Interviewer: A lysine in a loop of the target, a Thoeris anti-defense 2-like domain-containing protein, is ringed by residues from both chains of an antibody Fv.

The target sequence is: MNIGEAIQALKSGKRVTREGWNGRGMFLILAGGYKVKKADLRAGGPINAEFLESRGLEEMEILPHIDMWTVNAHGRQAYLPGWLASQTDMLSEDWMIVE

The starting Fv is: VH: EVQLVQSGAEVKKPGASVKVSCKASGYTFTSEFSYWVRQAPGQGLEWIGEIFPSVNLKNFNEKFKSRATLTVDTSTSTAYLELSSLRSEDTAVYYCARNSMPDYWGQGTLVTVSS VL: DIQMTQSPSSLSASVGDRVTITCKASQNFYNNLAWFQQKPGKAPKGLIRSASTLLSGVPSRFSGSGSGTDFTLTISSLQPEDFATYYCQQNSNTSSTFGQGTKVEIK

A model of the two together, with the target as the first chain:
């Protein structure tokens, strides 16, 4: 698949990977696209109920974004919130749905 | 503007096959899953399978895998479900939908299997 | 295979009531859970995807929550047009499963 097809598979709720990532258990997922109510925000967080109150907001939107299940610098499985696509990733045609 | 238009009702005898069509418009057909569900009279929704046309990827409910065939005609933006070796319990309304978390549905196709 | 079990199988409620429907998965899966409404003789209509994301054109009285194996659809103030059967749906990379449905009847 090309990147366009991979994005559409993500929008179908599928996890996608590149051929070279699949052997390392790395993949992308689509996340976000929901609202969080002021009352549900953790006290003391960087965006909290007091911040929303100061802006006259009862809720905030978590925008759709792509996250990555990856391997950290210590060789352990890790979750990366917010995948940064390289030009090579965007132009690759070896995208596939994780089996 | 997204539309899925299904073929008309079918009456079949046990042991026959049926082929239901689903013509898509208003979106890039080859880059979306075509998703198939059925509903027997008075029963719930039952997933049959799905197809992603651009890479010919197919996933099936194991219950149907031996009898269901999913194909596409990309020149007409049409998805097809064929179900073989029909039994009376295959009497149902068959739906196509766009996406594996479906947002647009066809109108349904009644398939009646009776002797 | 992941089985989806809805509760209750049916309920009766009055206009204005808060209605809660639950869906339980037989095992943990990613939050690819959707909710659908179906009226007699009609195709299903999507309400919620990804456990909590309200679809376009769906009234704000509908909401979804949950994660892991336990998911909830809530109708905050039941309306006469909400008389229908509701289904949850999970979608994994290779399979998909519907709950058995919950029929909501208006008194």
């Amino acid at each position: 698949m090309n990147i366009g097809e991979a994005i559409q598979a993500l929008k179908s709720g599928k996890r996608v990977t590149r051929e070279g990532w699949n052997g390392r258990g790395m993949f992308l997922i689509l996340a976000g696209g929901y609202k969080v109510k002021k009352a549900d925000l953790r006290a003391g967080g960087p965006i909290n109920a007091e911040f929303l109150e100061s802006r006259g907001l009862e809720e905030m939107e978590i925008l759709p974004h792509i996250d990555m299940w990856t391997v950290n610098a210590h060789g352990r499985q890790a979750y990366l919130p917010g995948w940064l696509a390289s030009q090579t990733d965007m132009l690759s045609e070896d995208w596939m749905i994780v089996e | 503007e997204v539309q899925l238009v299904q073929s008309g009702a079918e009456v079949k005898k046990p042991g026959a096959s049926v082929k239901v069509s689903c013509k898509a418009s208003g979106y890039t057909f080859t880059s979306e899953f075509s998703y198939w569900v059925r509903q027997a009279p008075g029963q719930g929704l039952e997933w049959i399978g799905e197809i992603f046309p651009s890479v010919n990827l197919k996933n099936f409910n194991e219950k149907f895998k031996s009898r269901a065939t999913l194909t596409v005609d990309t020149s007409t933006s049409t998805a097809y479900l064929e179900l073989s070796s029909l039994r009376s319990e295959d009497t149902a309304v068959y739906y196509c939908a766009r996406n594996s978390m479906p947002d647009y549905w066809g109108q349904g196709t009644l398939v009646t299997v009776s002797s | 295979d992941i089985q989806m079990t809805q509760s209750p199988s049916s309920l009766s409620a009055s206009v204005g009531d808060r209605v809660t429907i639950t869906c339980k998965a037989s095992q943990n899966f990613y939050n690819n859970l959707a909710w659908f409404q179906q009226k007699p003789g009609k195709a299903p209509k999507g309400l919620i995807r990804s456990a909590s994301t309200l679809l376009s054109g769906v009234p704000s009285r509908f909401s979804g929550s949950g994660s892991g194996t336990d998911f909830t659809l809530t109708i905050s103030s039941l309306q006469p047009e909400d008389f229908a059967t509701y289904y949850c749906q999970q979608n994994s990379n290779t399979s998909s499963t519907f709950g058995q449905g919950t029929k909501v009847e208006i008194k």

What holds that lysine?

Designer: Lys14 forms a salt bridge with HC Glu50, lies against HC Phe33 and hydrogen-bonds to LC Asn91. HC and LC mark the antibody's heavy and light chains, each numbered sequentially; unmarked residues are the target's. Every structure and outcome here comes from computation, with nothing measured at the bench.

Interviewer: What does HC p.Ser100Leu do in CDR-H3?

Designer: This candidate is predicted to bind much more weakly than the start. The serine only grazes Ser12 and Lys14, yet with leucine no reliable complex emerges. I infer that this polar spot has little room for a branched hydrocarbon.

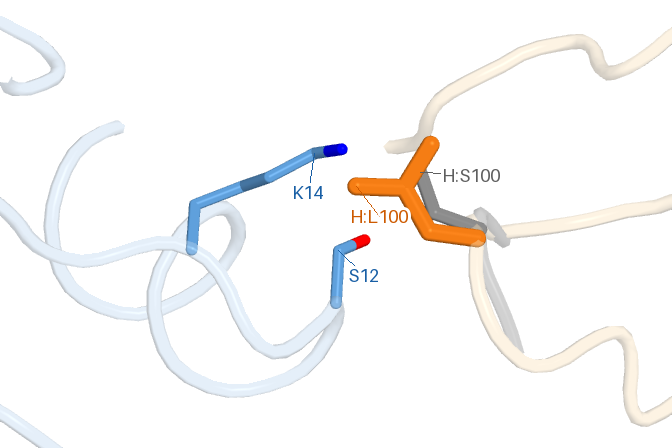
HC p.Ser100Leu overlaid on the earlier pose near Ser12 and Lys14, with the old side chain gray, the new orange and the target's residues blue. Each close-up shows one of several predicted models, with close polar atoms joined by dashes; only those that persist from model to model count as bonds in the text.

Interviewer: And LC p.Asn32Met, in CDR-L1?

Designer: It is predicted to bind more tightly and becomes the working design. Methionine gives up asparagine's hydrogen bond to the Gly13 backbone but still rests on that glycine, while LC Tyr30 gains contact with Phe27. Nonpolar packing may be worth more here than the lost bond.

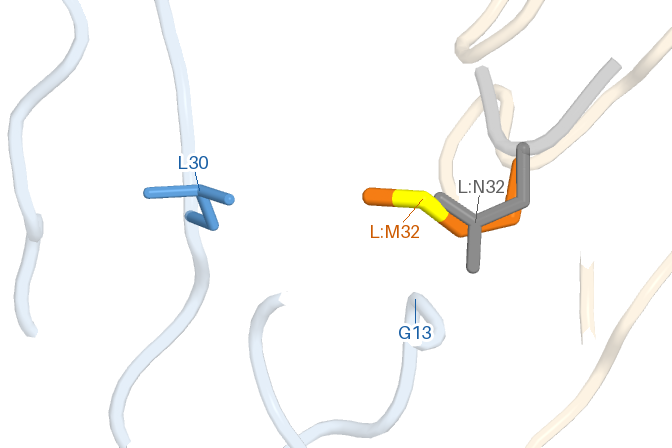
LC p.Asn32Met with the target's Gly13 and Leu30.

Interviewer: How about HC p.Ser54Lys, in CDR-H2?

Designer: Much weaker binding is predicted, so the serine stays. It sits against Glu5, on the target's helix, and hydrogen-bonds to it. Lysine might seem a natural partner for glutamate, but the candidate has no dependable pose. Perhaps the side chain is too long for so close an approach.

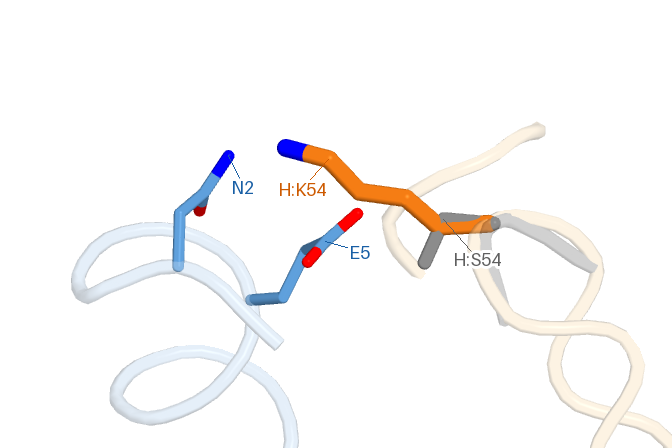
HC p.Ser54Lys superimposed on the earlier pose, beside Asn2 and Glu5.

Interviewer: What follows from LC p.Tyr30Ser, in CDR-L1?

Designer: The candidate is predicted to bind more weakly and is set aside. Tyrosine lies against Arg15 and Phe27 and hydrogen-bonds to the arginine, whereas serine scarcely reaches Arg15. LC Asn93 also loses its packing against Lys14 and Arg15. The ring probably covers a surface that serine cannot span.

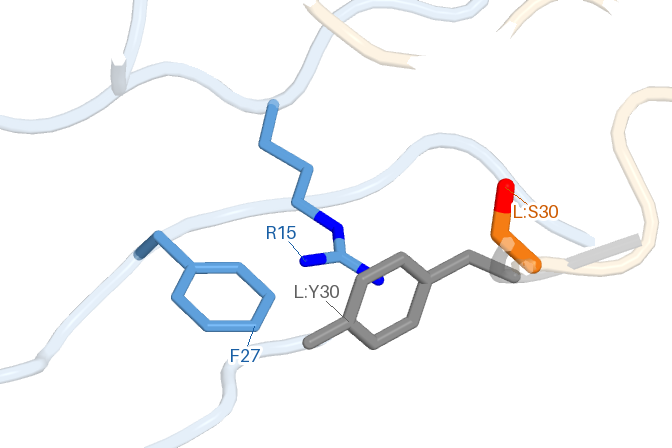
LC p.Tyr30Ser with the target's Arg15 and Phe27.

Interviewer: In CDR-L2, what about LC p.Ser52Trp?

Designer: This one is predicted to bind far more tightly, and it joins LC Met32 in the working design. Serine only brushes Tyr34, on a target strand. Tryptophan settles against it, and LC Thr53 gains packing against Gly33. The broad indole likely uses an aromatic surface that was largely unengaged.

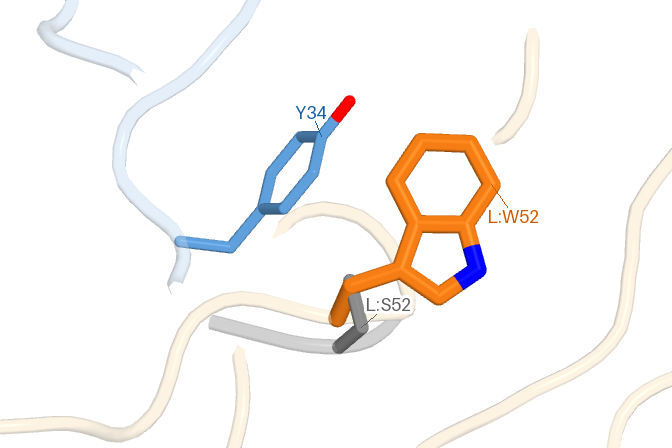
LC p.Ser52Trp beside the target's Tyr34.

Interviewer: How does HC p.Ser31Tyr fare in CDR-H1?

Designer: Predicted binding is essentially unchanged, so it is not adopted. Serine touches Gln8; tyrosine keeps that contact, extends over Gly4 and Glu5, and hydrogen-bonds to Asn2. The contacts don't explain why that extra reach brings no gain.

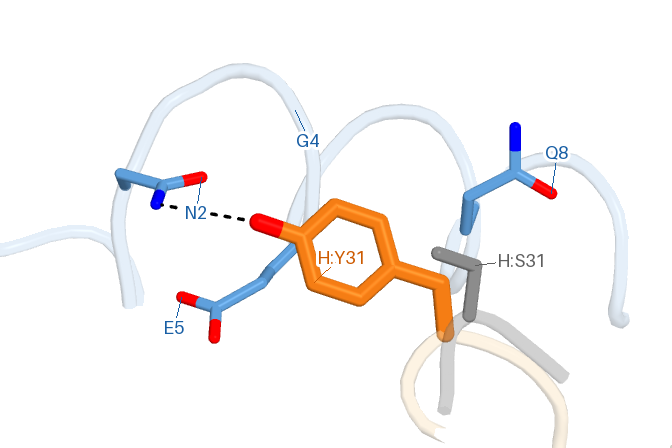
HC p.Ser31Tyr with the target's Asn2, Gly4, Glu5 and Gln8.

Interviewer: Back in CDR-H3, what about HC p.Ser100Asn?

Designer: It is predicted to bind far more weakly and is dropped. In the working design, this serine nestles against Ser12 and hydrogen-bonds to both Ser12 and Lys14. Asparagine yields no trustworthy pose. Since a polar replacement fares as poorly as leucine, size looks like the limit.

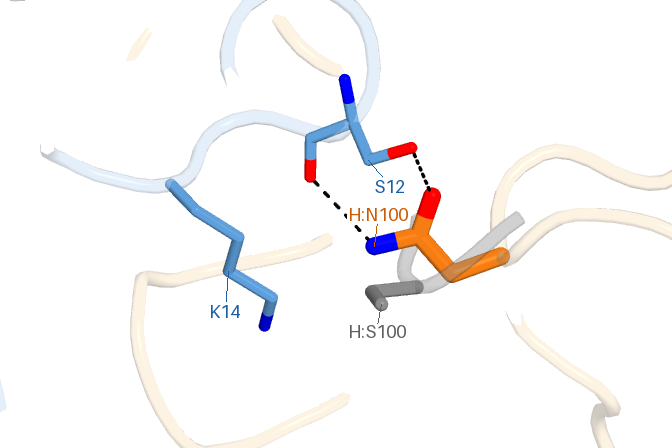
HC p.Ser100Asn near the target's Ser12 and Lys14.

Interviewer: What if HC p.Phe33Ile in CDR-H1 is paired with HC p.Asn99Arg in CDR-H3?

Designer: Together they are predicted to bind much more weakly, and neither is kept. Phenylalanine spans Ala9, Ser12, Lys14 and Ile97; isoleucine reaches only Ser12 and Lys14. Arginine leans on Lys11 and Ser12 but lacks asparagine's hydrogen bonds to the Lys11 backbone and Ser12. Other contacts shift too: HC Phe52 picks up Ala9 and Ile97, while LC Arg49 loses its bond to Lys11. Either replacement could be responsible.

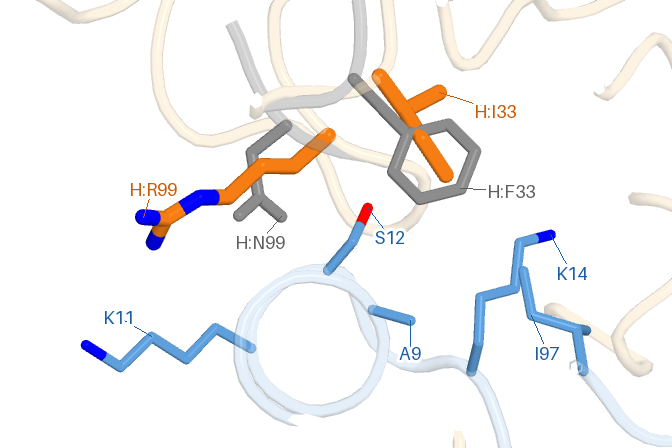
HC p.Phe33Ile and HC p.Asn99Arg with the target's Ala9, Lys11, Ser12, Lys14 and Ile97.

Interviewer: And HC p.Val55Phe in CDR-H2, together with LC p.Tyr30Asn?

Designer: The prediction is far weaker binding, so the working design stands. The valine contacts Met1, and the tyrosine now covers Arg15, Phe27 and Ile29; the candidate cannot be placed with confidence. Losing the LC ring may hurt as it does with serine, but the two effects cannot be separated.

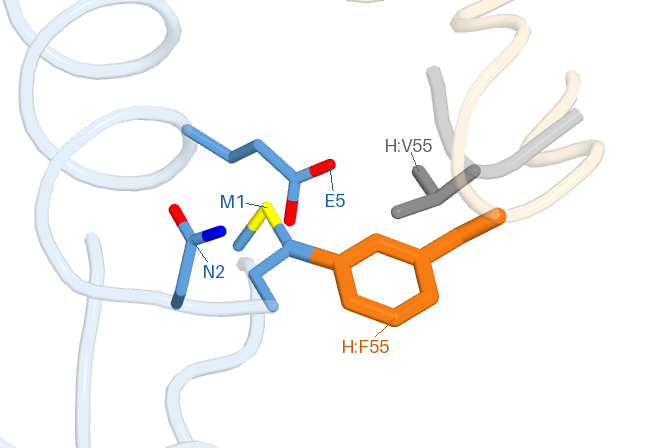
HC p.Val55Phe with the target's Met1, Asn2 and Glu5.

Interviewer: What happens with LC p.Asn93Trp, in CDR-L3?

Designer: It is predicted to bind much more weakly and is discarded. Asparagine fits among Lys14, Arg15 and Ile97, hydrogen-bonding to the backbones of Arg15 and Val98. No convincing complex forms with tryptophan, which presumably cannot reproduce that compact polar bridge.

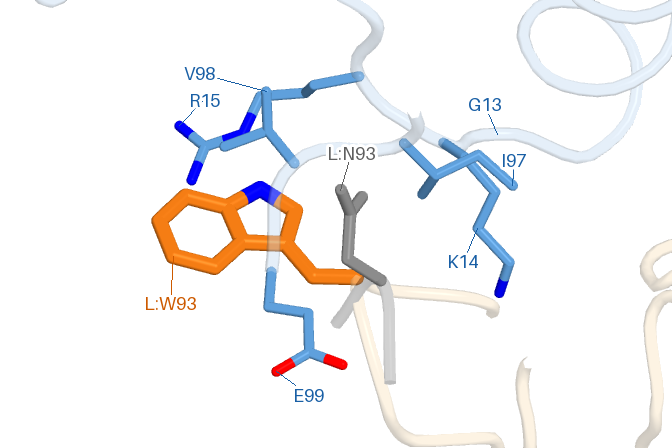
LC p.Asn93Trp with the target's Gly13, Lys14, Arg15, Ile97, Val98 and Glu99.

Interviewer: Nearby, how does LC p.Asn91Lys turn out?

Designer: Predicted binding is far weaker, and the asparagine remains. It hydrogen-bonds to the Ser12 backbone and to Lys14, while the lysine candidate has no secure pose. Lysine cannot accept a hydrogen bond through its charged tip, and that charge beside Lys14 would probably be unwelcome.

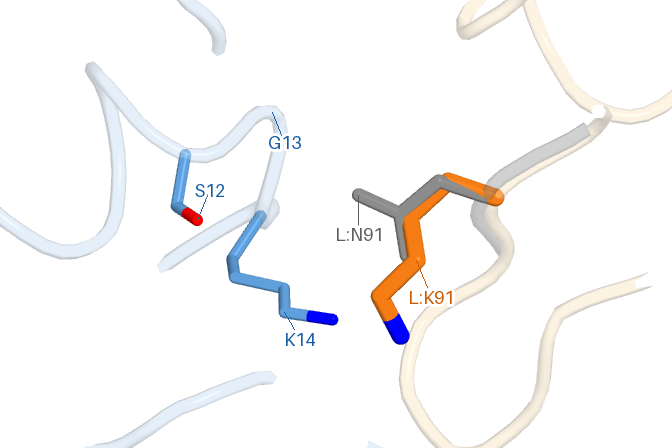
LC p.Asn91Lys laid over the earlier pose, near Ser12, Gly13 and Lys14.

Interviewer: What about LC p.Asn93Gly?

Designer: This candidate is also predicted to bind much more weakly, so it goes no further. Glycine keeps the main-chain hydrogen bond to Lys14 but loses the packing and the bonds to Arg15 and Val98. A new contact between LC Thr94 and Glu99 does not compensate. With tryptophan and glycine both unfavorable, the amide's particular fit seems to matter.

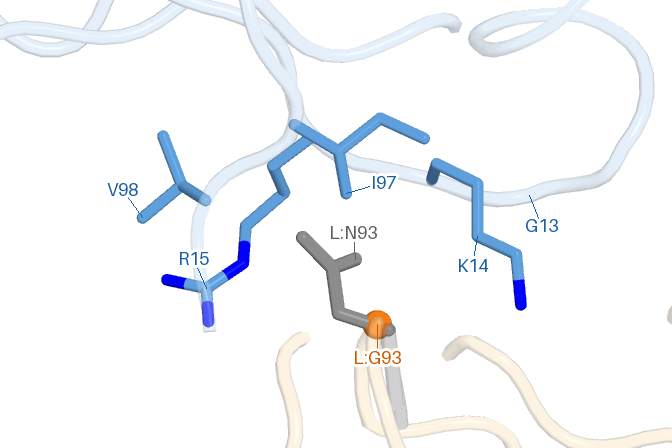
LC p.Asn93Gly with the target's Gly13, Lys14, Arg15, Ile97 and Val98.

Interviewer: And HC p.Asn59Ala, in CDR-H2?

Designer: It is predicted to bind about equally well, leaving the working design as it is. Asparagine merely skims Lys14, and alanine makes no consistent target contact, though LC Asn93 gains packing against Val98. This position apparently contributes little.

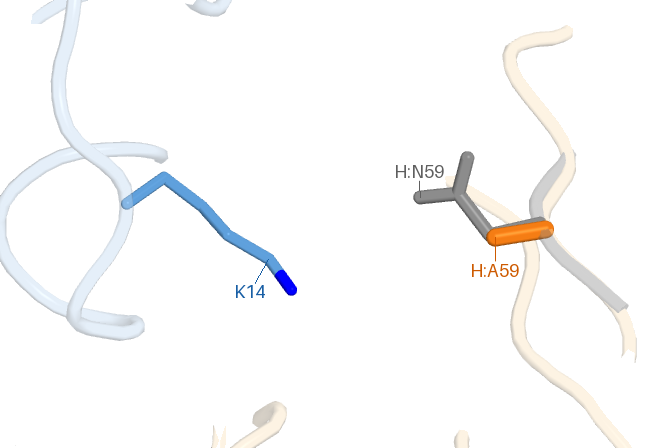
HC p.Asn59Ala near the target's Lys14.

Interviewer: What does LC p.Arg49Leu do in the framework?

Designer: Far weaker binding is predicted, so arginine is retained. It hydrogen-bonds to the backbone of Lys11, near the end of the target's helix, and with leucine the pose becomes uncertain. A long hydrogen-bond donor suits such a backbone site, and leucine has neither the reach nor the donor.

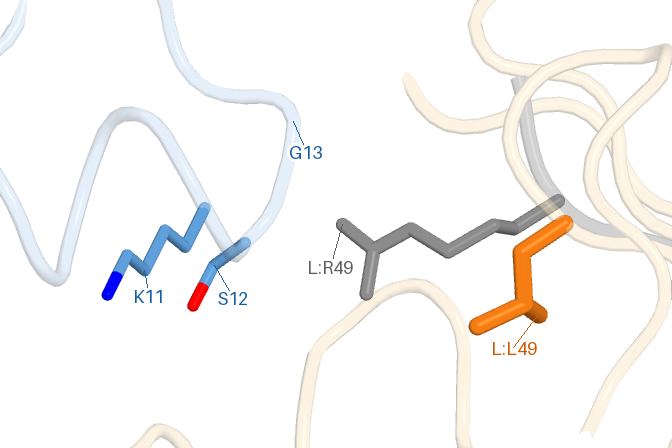
LC p.Arg49Leu with the target's Lys11, Ser12 and Gly13.

Interviewer: How does HC p.Ser31Thr do alongside LC p.Tyr30Phe?

Designer: The pair is predicted to bind more tightly, and both enter the working design. Threonine keeps the Gln8 contact, and phenylalanine covers Arg15, Phe27 and Ile29 just as tyrosine does, suggesting the hydroxyl is dispensable. Elsewhere, HC Ser54 loses its packing against Glu5, and HC Ser100 loses a hydrogen bond to Ser12. These contacts don't account for the gain, and neither replacement can be credited alone.

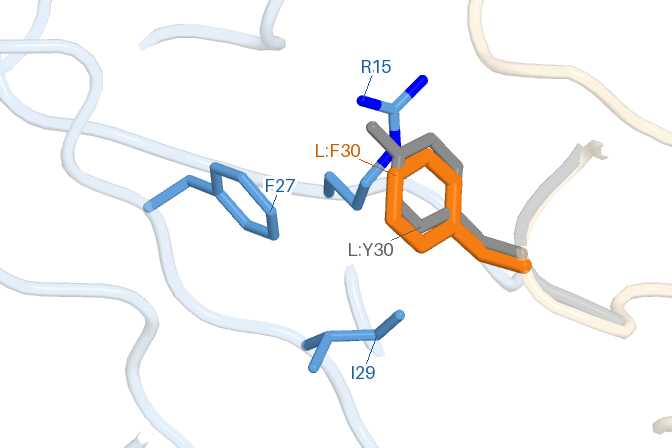
LC p.Tyr30Phe with the target's Arg15, Phe27 and Ile29.

Interviewer: What about HC p.Asn99Ile with LC p.Arg49Ser?

Designer: That candidate is predicted to bind much more weakly and is not taken forward. Isoleucine hardly meets Ser12, and serine has no steady target contact, so both hydrogen bonds to the Lys11 backbone vanish, as does the asparagine's bond to Ser12. HC Ser100 also loosens from Ser12, and HC Phe52 from Gln8. Replacing LC Arg49 alone is already costly with leucine, so the share due to HC Ile99 is unclear.

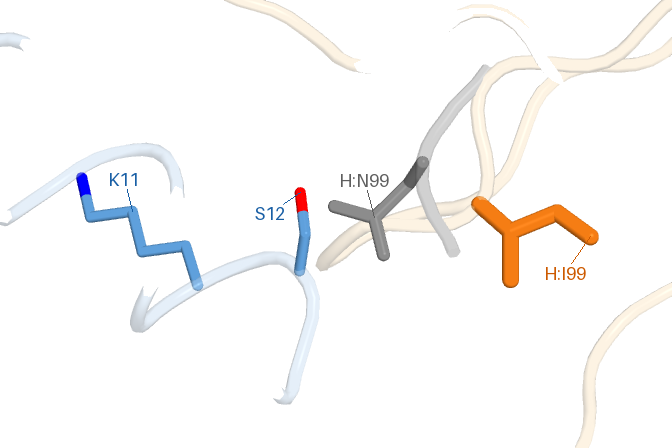
HC p.Asn99Ile with the target's Lys11 and Ser12.

Interviewer: Which design comes out best overall?

Designer: The one carrying HC p.Ser31Thr, LC p.Tyr30Phe, LC p.Asn32Met and LC p.Ser52Trp. It is predicted to bind far more tightly than the start, with a confidently modelled interface.

Its sequence is: VH: EVQLVQSGAEVKKPGASVKVSCKASGYTFTTEFSYWVRQAPGQGLEWIGEIFPSVNLKNFNEKFKSRATLTVDTSTSTAYLELSSLRSEDTAVYYCARNSMPDYWGQGTLVTVSS VL: DIQMTQSPSSLSASVGDRVTITCKASQNFFNMLAWFQQKPGKAPKGLIRSAWTLLSGVPSRFSGSGSGTDFTLTISSLQPEDFATYYCQQNSNTSSTFGQGTKVEIK

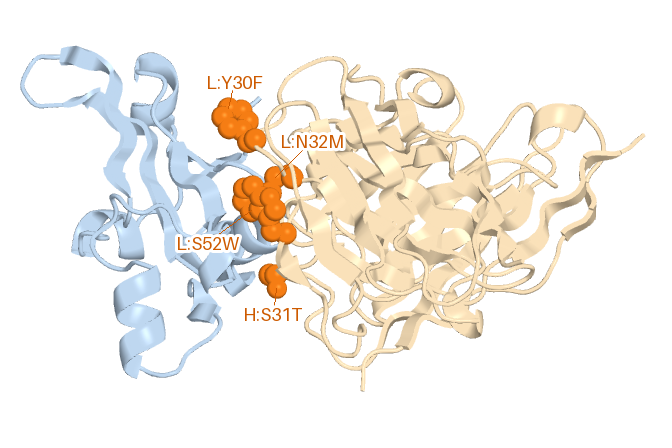
The whole final complex, with the target pale blue, the binder pale orange and side chains that differ from the start as orange spheres.

Interviewer: So what does this target want from a binder?

Designer: The predictions favor a closely fitted polar center around Lys11 to Arg15. That means a small serine at HC 100, asparagines at LC 91 and LC 93, and LC Arg49 reaching the Lys11 backbone. HC Ser54 suits Glu5. HC Glu50 keeps its salt bridge to Lys14 but is never varied, while HC Phe33, HC Val55 and HC Asn99 change only in pairs, so their individual importance is less certain.

Around that center, the predictions favor nonpolar packing: tryptophan at LC 52 against Tyr34, an aromatic ring at LC 30 over Arg15, Phe27 and Ile29, and methionine at LC 32 against Gly13 and Ile29. HC 31 and HC 59 appear more tolerant. The predictions argue against enlarging HC 100, putting lysine at HC 54 or LC 91, shrinking LC 30 to a small polar residue, or removing the side chains that hydrogen-bond to the target's backbone from LC 49 and LC 93.